Client: The target is an FG-GAP repeat protein from Acinetobacter, possibly just one domain of it: MDSSQFKKMMISTMLFGISLFGISVHSYSHAATVSNAEKEAIFNAAGFKPVNGTWRGKCSFGHIAVFKDINGDGRPDAIIRDGGTECYASTGVGFHLLTKQANHKWTRIFNSPGEANFLKSIGRHGWPDLAIVTPSQCHTVYRWDGSRFVKNRQEFKGKLCGTP

The starting minibinder is: QVTNLEYDYAIYLIAQGVRQWLKNGKGGISLSELQEALKKKVKPYMSEEEFKKIFEEMLEAEEKAQ

Folding the sequences together gives this model.
């Protein structure tokens, strides 16, 4: 057995024993892609069902536009964007915000016409304030109160608006 | 590299585009114009050959769903 074959055998054995990686390591192996099972869980929590390789909701097709830890709790969060004037009128687009809970279930915690824009200001439990971007020049900003996003203020270009 | 979420976005664009075109009664643009517009939109995510296959399949599926 030459040195190269011995190293290959040693490396293969170490890689097989390293199968314990899945037990001990928060690896990037699943963070780079979203498994089909996880996509299904996210879409199902928002009321979408699979149709011919697409995901179809109440209005039209949707796609996962964001998959990352938004509130800093170490678990992924997701945004589904969908569209259609049937549900969104002249705004034409909407979104669904979902979070993975500690019990590994996905829950939709907010949805709205428009586009989601997370601000630098932070509400409860690490959730950034959520501005709803629409064609209007005054956007509602929601803040997490510990249980839900609630209306907090209105802003445009970082300035308060719509208040007396 | 194209992620699986980026690829899903491309599929979404094709499906939504075809559906809207059919619902508009083919709203003043030809099939060829629709196909070219969608091809440009999804160019970052898939090859032209793959786009053509998916576009034809999606068009057939959405036409049957009408």
């Amino acid at each position: 057995m030459d040195s190269s074959q011995f190293k290959k055998m040693m490396i293969s054995t170490m890689l097989f024993g390293i199968s314990l990686f899945g037990i001990s390591v928060h690896s990037y192996s699943h963070a780079a892609t979203v498994s089909n099972a996880e996509k299904e869980a996210i879409f199902n929590a928002a009321g979408f069902k699979p149709v011919n390789g697409t995901w179809r909701g109440k209005c039209s097709f949707g796609h996962i536009a964001v998959f990352k830890d938004i509130n800093g709790d170490g678990r992924p969060d997701a945004i589904i964007r969908d569209g259609g004037t049937e549900c969104y009128a002249s705004t034409g687009v909407g979104f669904h915000l979902l979070t993975k809970q500690a019990n590994h279930k996905w829950t939709r915690i907010f949805n709205s016409p428009g586009e989601a824009n997370f601000l630098k200001s932070i509400g409860r439990h690490g959730w950034p304030d959520l501005a709803i971007v629409t064609p209007s020049q005054c956007h509602t900003v929601y803040r997490w109160d510990g249980s839900r996003f609630v209306k907090n203020r209105q802003e445009f270009k970082g300035k308060l608006c719509g208040t007396p | 590299q194209v992620t699986n979420l980026e690829y899903d976005y491309a599929i979404y664009l094709i499906a939504q585009g075809v559906r809207q075109w059919l619902k508009n009664g083919k709203g003043g643009i030809s099939l060829s114009e629709l196909q070219e517009a969608l091809k440009k939109k999804v160019k970052p995510y898939m090859s032209e050959e793959e786009f053509k296959k998916i576009f034809e399949e999606m068009l057939e599926a959405e036409e049957k769903a009408q």

Consultant: All structures and effects discussed here come from computation, not from experiment.

Client: What does alanine in place of the binder's Ser32 do?

Consultant: It ranks about the same. Neither side chain makes a steady target contact from this spot in the second helix, so the hydroxyl probably matters little. The starting sequence remains the working design.

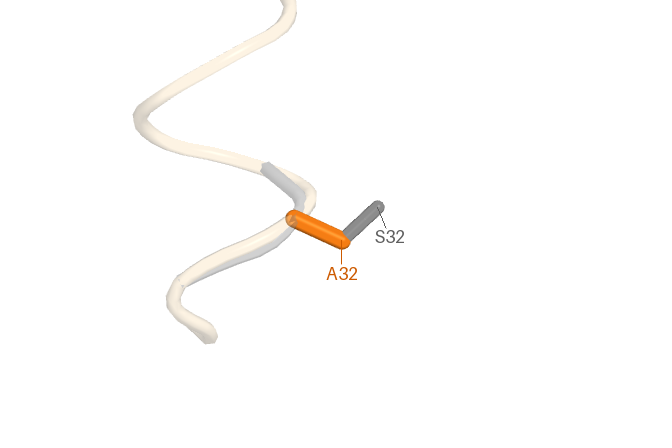
Alanine in place of Ser32, with no target residue near enough to draw; in close-ups, old side chains are gray, new ones orange and target residues blue. Each close-up shows one of several predicted models, with close polar atoms joined by dashes; the discussion ignores those that don't recur across predictions.

Client: How about phenylalanine in place of both Leu5 and Asp8?

Consultant: That is a far poorer predicted binder. In the binder's first helix, Leu5 rests against the target's Val34 and Ile64, while Asp8 forms a salt bridge with its Lys39. With both rings present, no reliable binding pose emerges. Added bulk or lost charge could be responsible.

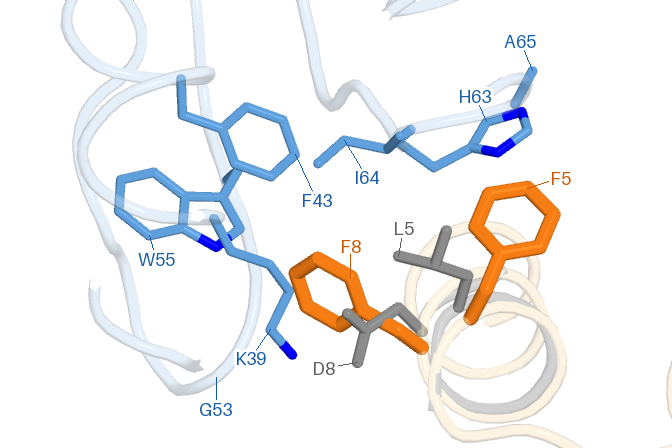
Phenylalanine in place of Leu5 and Asp8, overlaid on the earlier pose near the target's Lys39, Phe43, Trp55 and Ile64.

Client: And arginine in place of Leu5, with tryptophan in place of Asp8?

Consultant: This pair also ranks far worse, again without a dependable pose. Arginine would bring charge to a hydrophobic patch, and tryptophan cannot form the salt bridge, though their effects can't be separated.

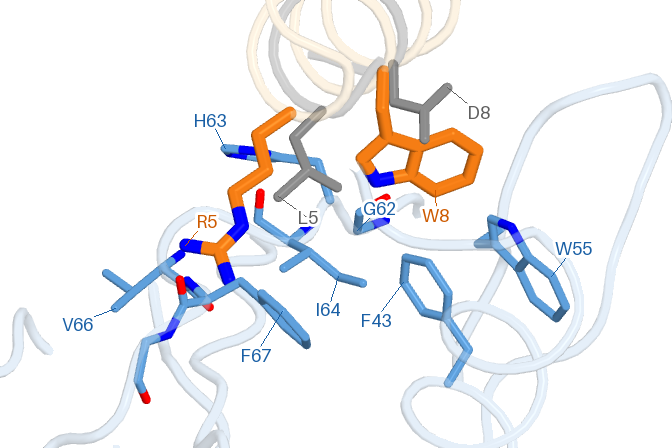
Arginine in place of Leu5 and tryptophan in place of Asp8, overlaid on the earlier pose near the target's Phe43, Trp55, Ile64 and Phe67.

Client: What about lysine in place of Arg19?

Consultant: It underperforms in silico. Arg19, in the first helix, lies against the target's Phe61 but close to its like-charged Arg56. Lysine keeps the ring contact and the positive charge, and adds a hydrogen bond to the target's Cys59 backbone. These contacts don't explain the decline.

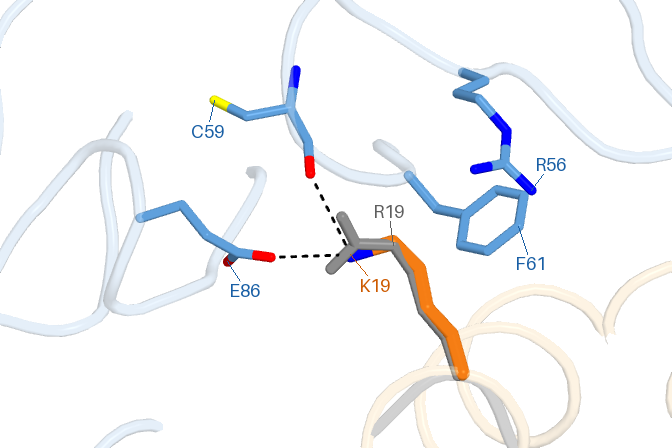
Lysine in place of Arg19, with the target's Arg56, Cys59, Phe61 and Glu86.

Client: What happens with tryptophan in place of Leu5, on its own?

Consultant: It is predicted to impair binding severely, and the pose becomes uncertain. Tryptophan is hydrophobic too, so I infer that the target's Val34 and Ile64 need something closer to leucine's size and shape.

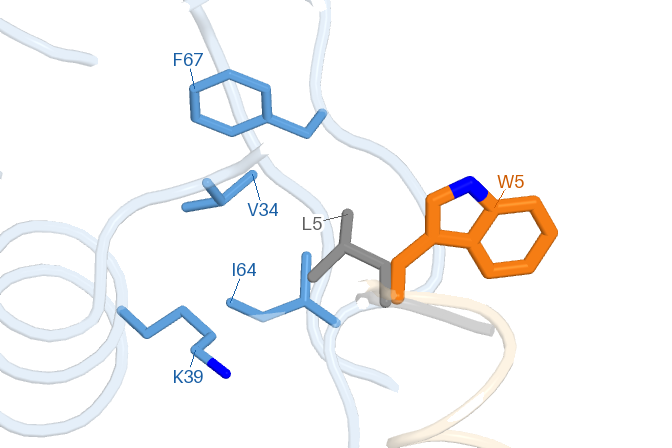
Tryptophan in place of Leu5, overlaid on the earlier pose near the target's Val34, Lys39, Ile64 and Phe67.

Client: And serine in place of Ile11?

Consultant: That is expected to reduce affinity. Both side chains only graze the target's Gly53 and Thr54, and other binder residues actually gain contacts, so the interface offers no clear explanation. Isoleucine may support the first helix better than small, polar serine.

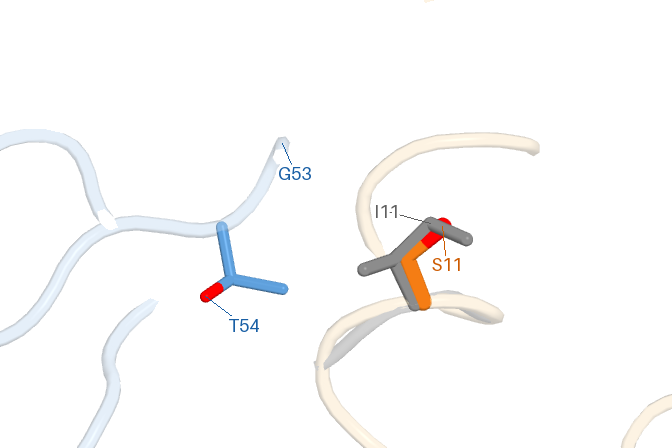
Serine in place of Ile11, with the target's Gly53 and Thr54.

Client: How does glutamine in place of Tyr7 fare?

Consultant: Predicted binding is essentially unchanged. Neither residue engages the target consistently from this first-helix position, and a new contact between the binder's Ile29 and the target's Met10 brings no evident benefit.

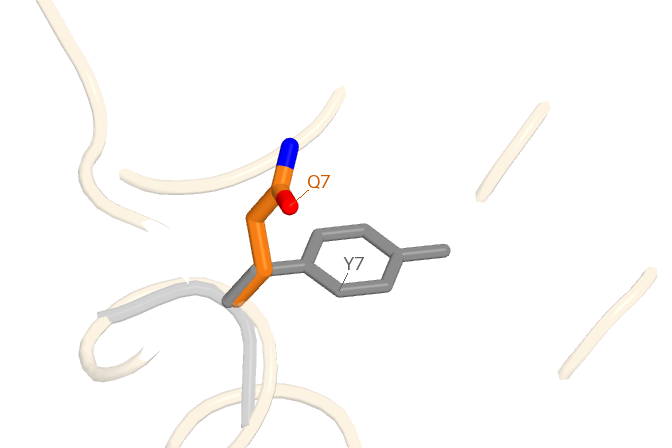
Glutamine in place of Tyr7, with no target residue near enough to draw.

Client: What about histidine in place of Leu5?

Consultant: It ranks far worse, with no trustworthy pose. A flat, polar ring is probably a poor substitute for leucine's branched hydrocarbon against the target's Val34 and Ile64.

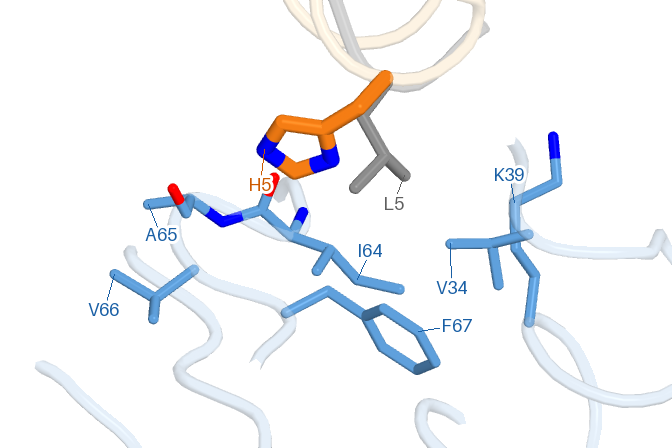
Histidine in place of Leu5, overlaid on the earlier pose near the target's Val34, Lys39, Ile64 and Phe67.

Client: And glutamate in place of Asp8?

Consultant: The result is a much poorer predicted binder, which cannot be placed confidently on the target. Glutamate keeps the charge that pairs with the target's Lys39 but is one methylene longer, suggesting that fit matters as well as charge. The working design is still the starting sequence.

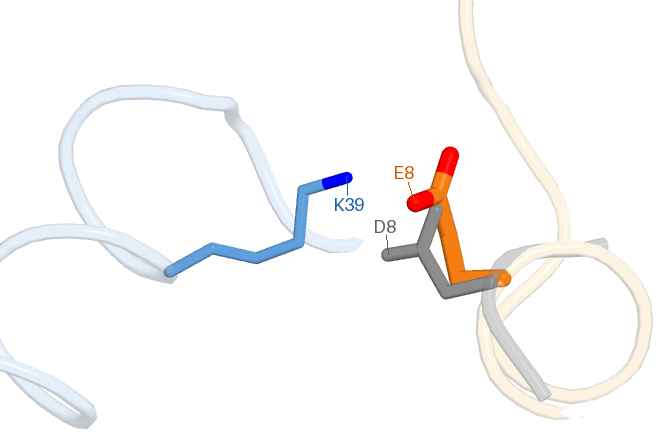
Glutamate in place of Asp8, overlaid on the earlier pose near the target's Lys39.

Client: What comes of serine in place of Arg19, with arginine in place of Lys23?

Consultant: The pair outperforms the working design in silico and replaces it. Ser19 only brushes the target's Arg56 and Phe61, and Arg23, further along the helix, gives up lysine's salt bridge to the target's Glu86. The pose shifts, and the binder's Gln16 moves its hydrogen bond from the target's Ser60 to the Phe61 backbone. Relief of repulsion from Arg56 is a plausible cause, but neither substitution is isolated.

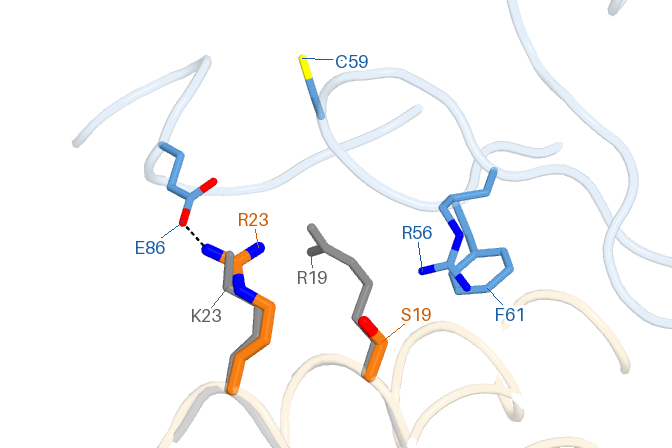
Serine in place of Arg19 and arginine in place of Lys23, with the target's Arg56, Cys59, Phe61 and Glu86.

Client: Then what about aspartate in place of Glu6, with lysine in place of Arg23?

Consultant: The ranking hardly moves, so the working design stands. Position 6 loses its faint touch on the target's Ser29 and His30, and Lys23 restores the bridge to Glu86. Unless the effects cancel, that bridge adds little, which points tentatively to Ser19 for the previous round's gain.

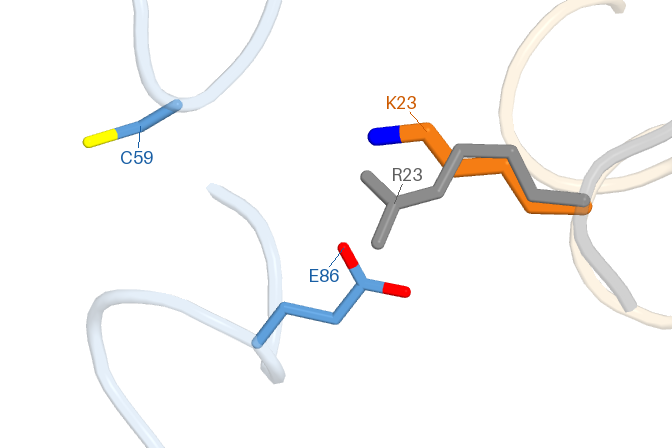
Lysine in place of Arg23, with the target's Cys59 and Glu86.

Client: And valine in place of Ala37?

Consultant: It is an equally good predicted binder, more or less, and isn't carried forward. Both residues meet the target's Phe16 from the second helix, so the extra hydrocarbon seems merely tolerated.

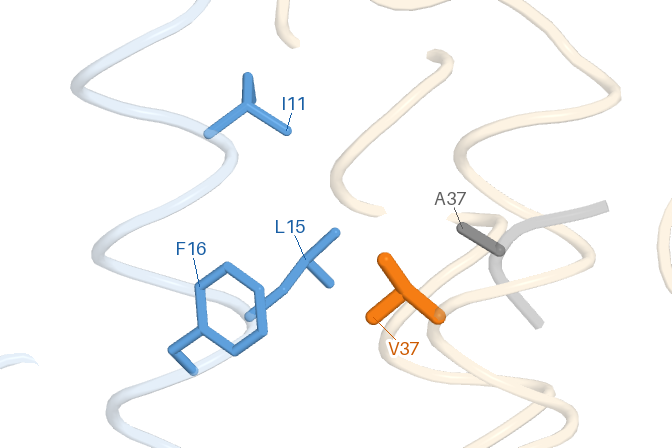
Valine in place of Ala37, with the target's Ile11, Leu15 and Phe16.

Client: What does asparagine in place of Tyr12 do?

Consultant: It is predicted to impair binding. Tyrosine reaches from the first helix across the target's Phe61, Gly62 and His63, whereas asparagine reaches only Phe61. The pose shifts, and although the binder's Gln16 now leans on Phe61, it loses its hydrogen bond there, and the binder's Glu62 loses contact with that ring. Tyrosine's broad surface probably helps seat the helix.

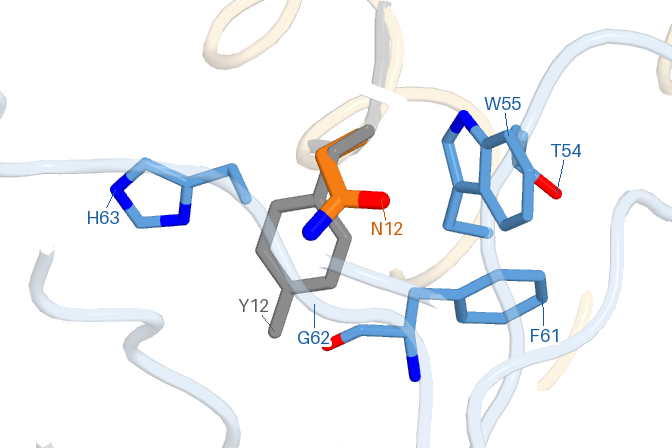
Asparagine in place of Tyr12, with the target's Phe61, Gly62 and His63.

Client: How about histidine in place of Met58?

Consultant: This is expected to enhance affinity, and it joins the working design. Methionine, in the third helix, makes only glancing contact with the target's Asn52 and Thr54. Histidine settles against Asn52 and hydrogen-bonds to its backbone, so a polar ring seems to suit this loop. The binder's Leu13 and Ile29 also pick up the target's Phe16 and Met14, respectively.

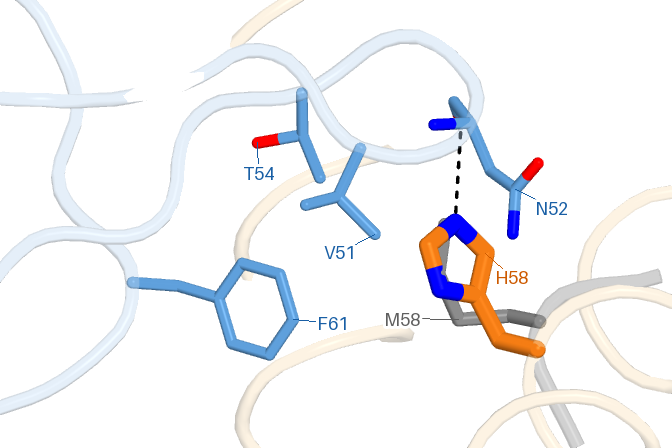
Histidine in place of Met58, with the target's Val51, Asn52, Thr54 and Phe61.

Client: And glutamate in place of Asn24, with isoleucine in place of Lys41?

Consultant: Together they underperform badly in silico. Asn24, in the first helix, rests on the target's Met14, while glutamate just skims Met10. In the second helix, position 41 moves from the target's Phe16 to Leu15. The binder's Leu13 also trades Phe16 for Ile18, and its Leu34 leaves Leu15. Packing along this hydrophobic target helix appears disturbed, though either substitution could be the cause.

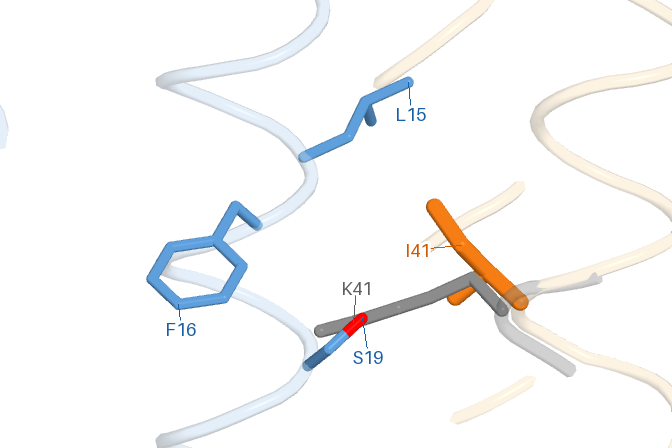
Isoleucine in place of Lys41, with the target's Leu15, Phe16 and Ser19.

Client: What about leucine in place of Glu6, with glutamate in place of Asp8?

Consultant: A large drop in affinity is expected. Position 6 switches from the target's Tyr28 to His30, and Glu8 keeps the Lys39 salt bridge. The binder's Gln1 and Thr3 gain hydrogen bonds, but its Asn4 loses the target's Thr33 and Val34, and its Asn24 loses Met14. Glu8 fared poorly alone in an earlier design, so I suspect it here, without clearing Leu6.

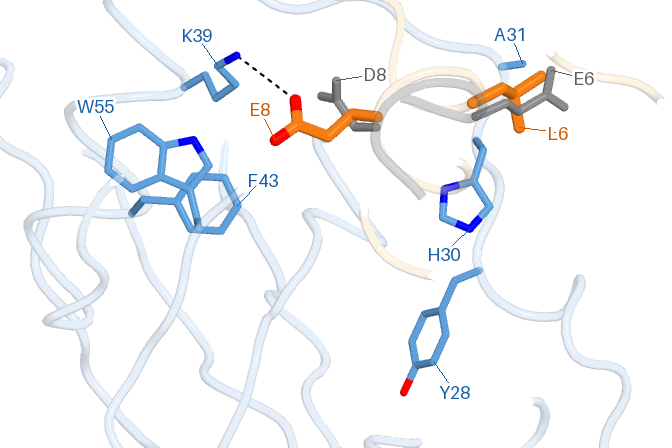
Leucine in place of Glu6 and glutamate in place of Asp8, with the target's Tyr28, His30 and Lys39.

Client: And leucine in place of Tyr12, with glutamine in place of Gly28?

Consultant: That combination ranks far worse. Leucine retains tyrosine's partners, and the binder's loop position 28 goes from grazing the target's Lys7 to lying against Phe6 and Met10. However, the binder's Leu13 loses the target's Phe16, Gln16 loses its hydrogen bond to the target's Phe61, and Ser19 leaves that ring. The missing aromatic or glycine's lost flexibility might be responsible.

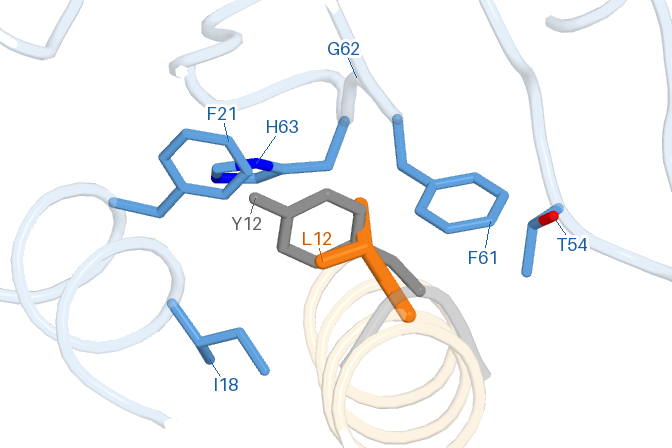
Leucine in place of Tyr12, with the target's Phe61, Gly62 and His63.

Client: What does threonine in place of Ala61 do?

Consultant: It gives a better predicted binder and is kept. Alanine scarcely reaches the target's Asn52 from the third helix, whereas threonine hydrogen-bonds to it, probably through its hydroxyl. The binder's His58 also gains contact with the target's Phe61.

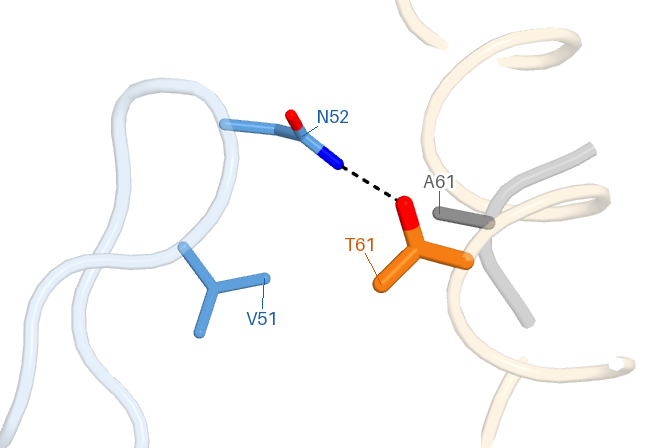
Threonine in place of Ala61, with the target's Val51 and Asn52.

Client: Which design is best overall?

Consultant: This one, carrying Ser19, Arg23, His58 and Thr61. It ranks far better than the start, with a confidently predicted interface: QVTNLEYDYAIYLIAQGVSQWLRNGKGGISLSELQEALKKKVKPYMSEEEFKKIFEEHLETEEKAQ

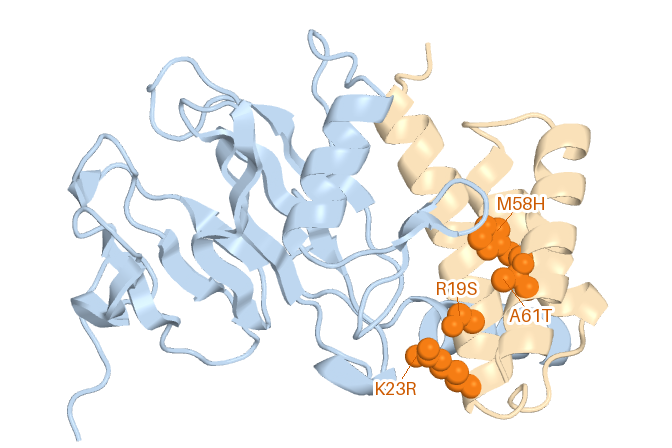
The final complex, with the target pale blue, the binder pale orange and side chains that differ from the start as orange spheres.

Client: So what does this target want from a binder?

Consultant: The predictions favor a first helix with Leu5 against the target's Val34 and Ile64, the short acid Asp8 at its Lys39, and aromatic Tyr12 across its Phe61 to His63. They prefer isoleucine to serine at binder position 11, and probably a small, neutral residue at 19, near the target's Arg56. On the third helix, they favor hydrogen-bonding residues, His58 and Thr61, facing the target's Asn52.

The binder's Leu13, Asn24, Ile29, Leu34, Leu38 and Lys41 cover the target's hydrophobic stretch from Ile11 to Phe16, packing that seems worth preserving, though none was changed alone. Binder positions 7, 32 and 37 tolerate the substitutions tried. The predictions argue against rings or charge at 5, a longer side chain at 8, a smaller one at 12 and lysine at 19, and against assuming that a new contact means a better design.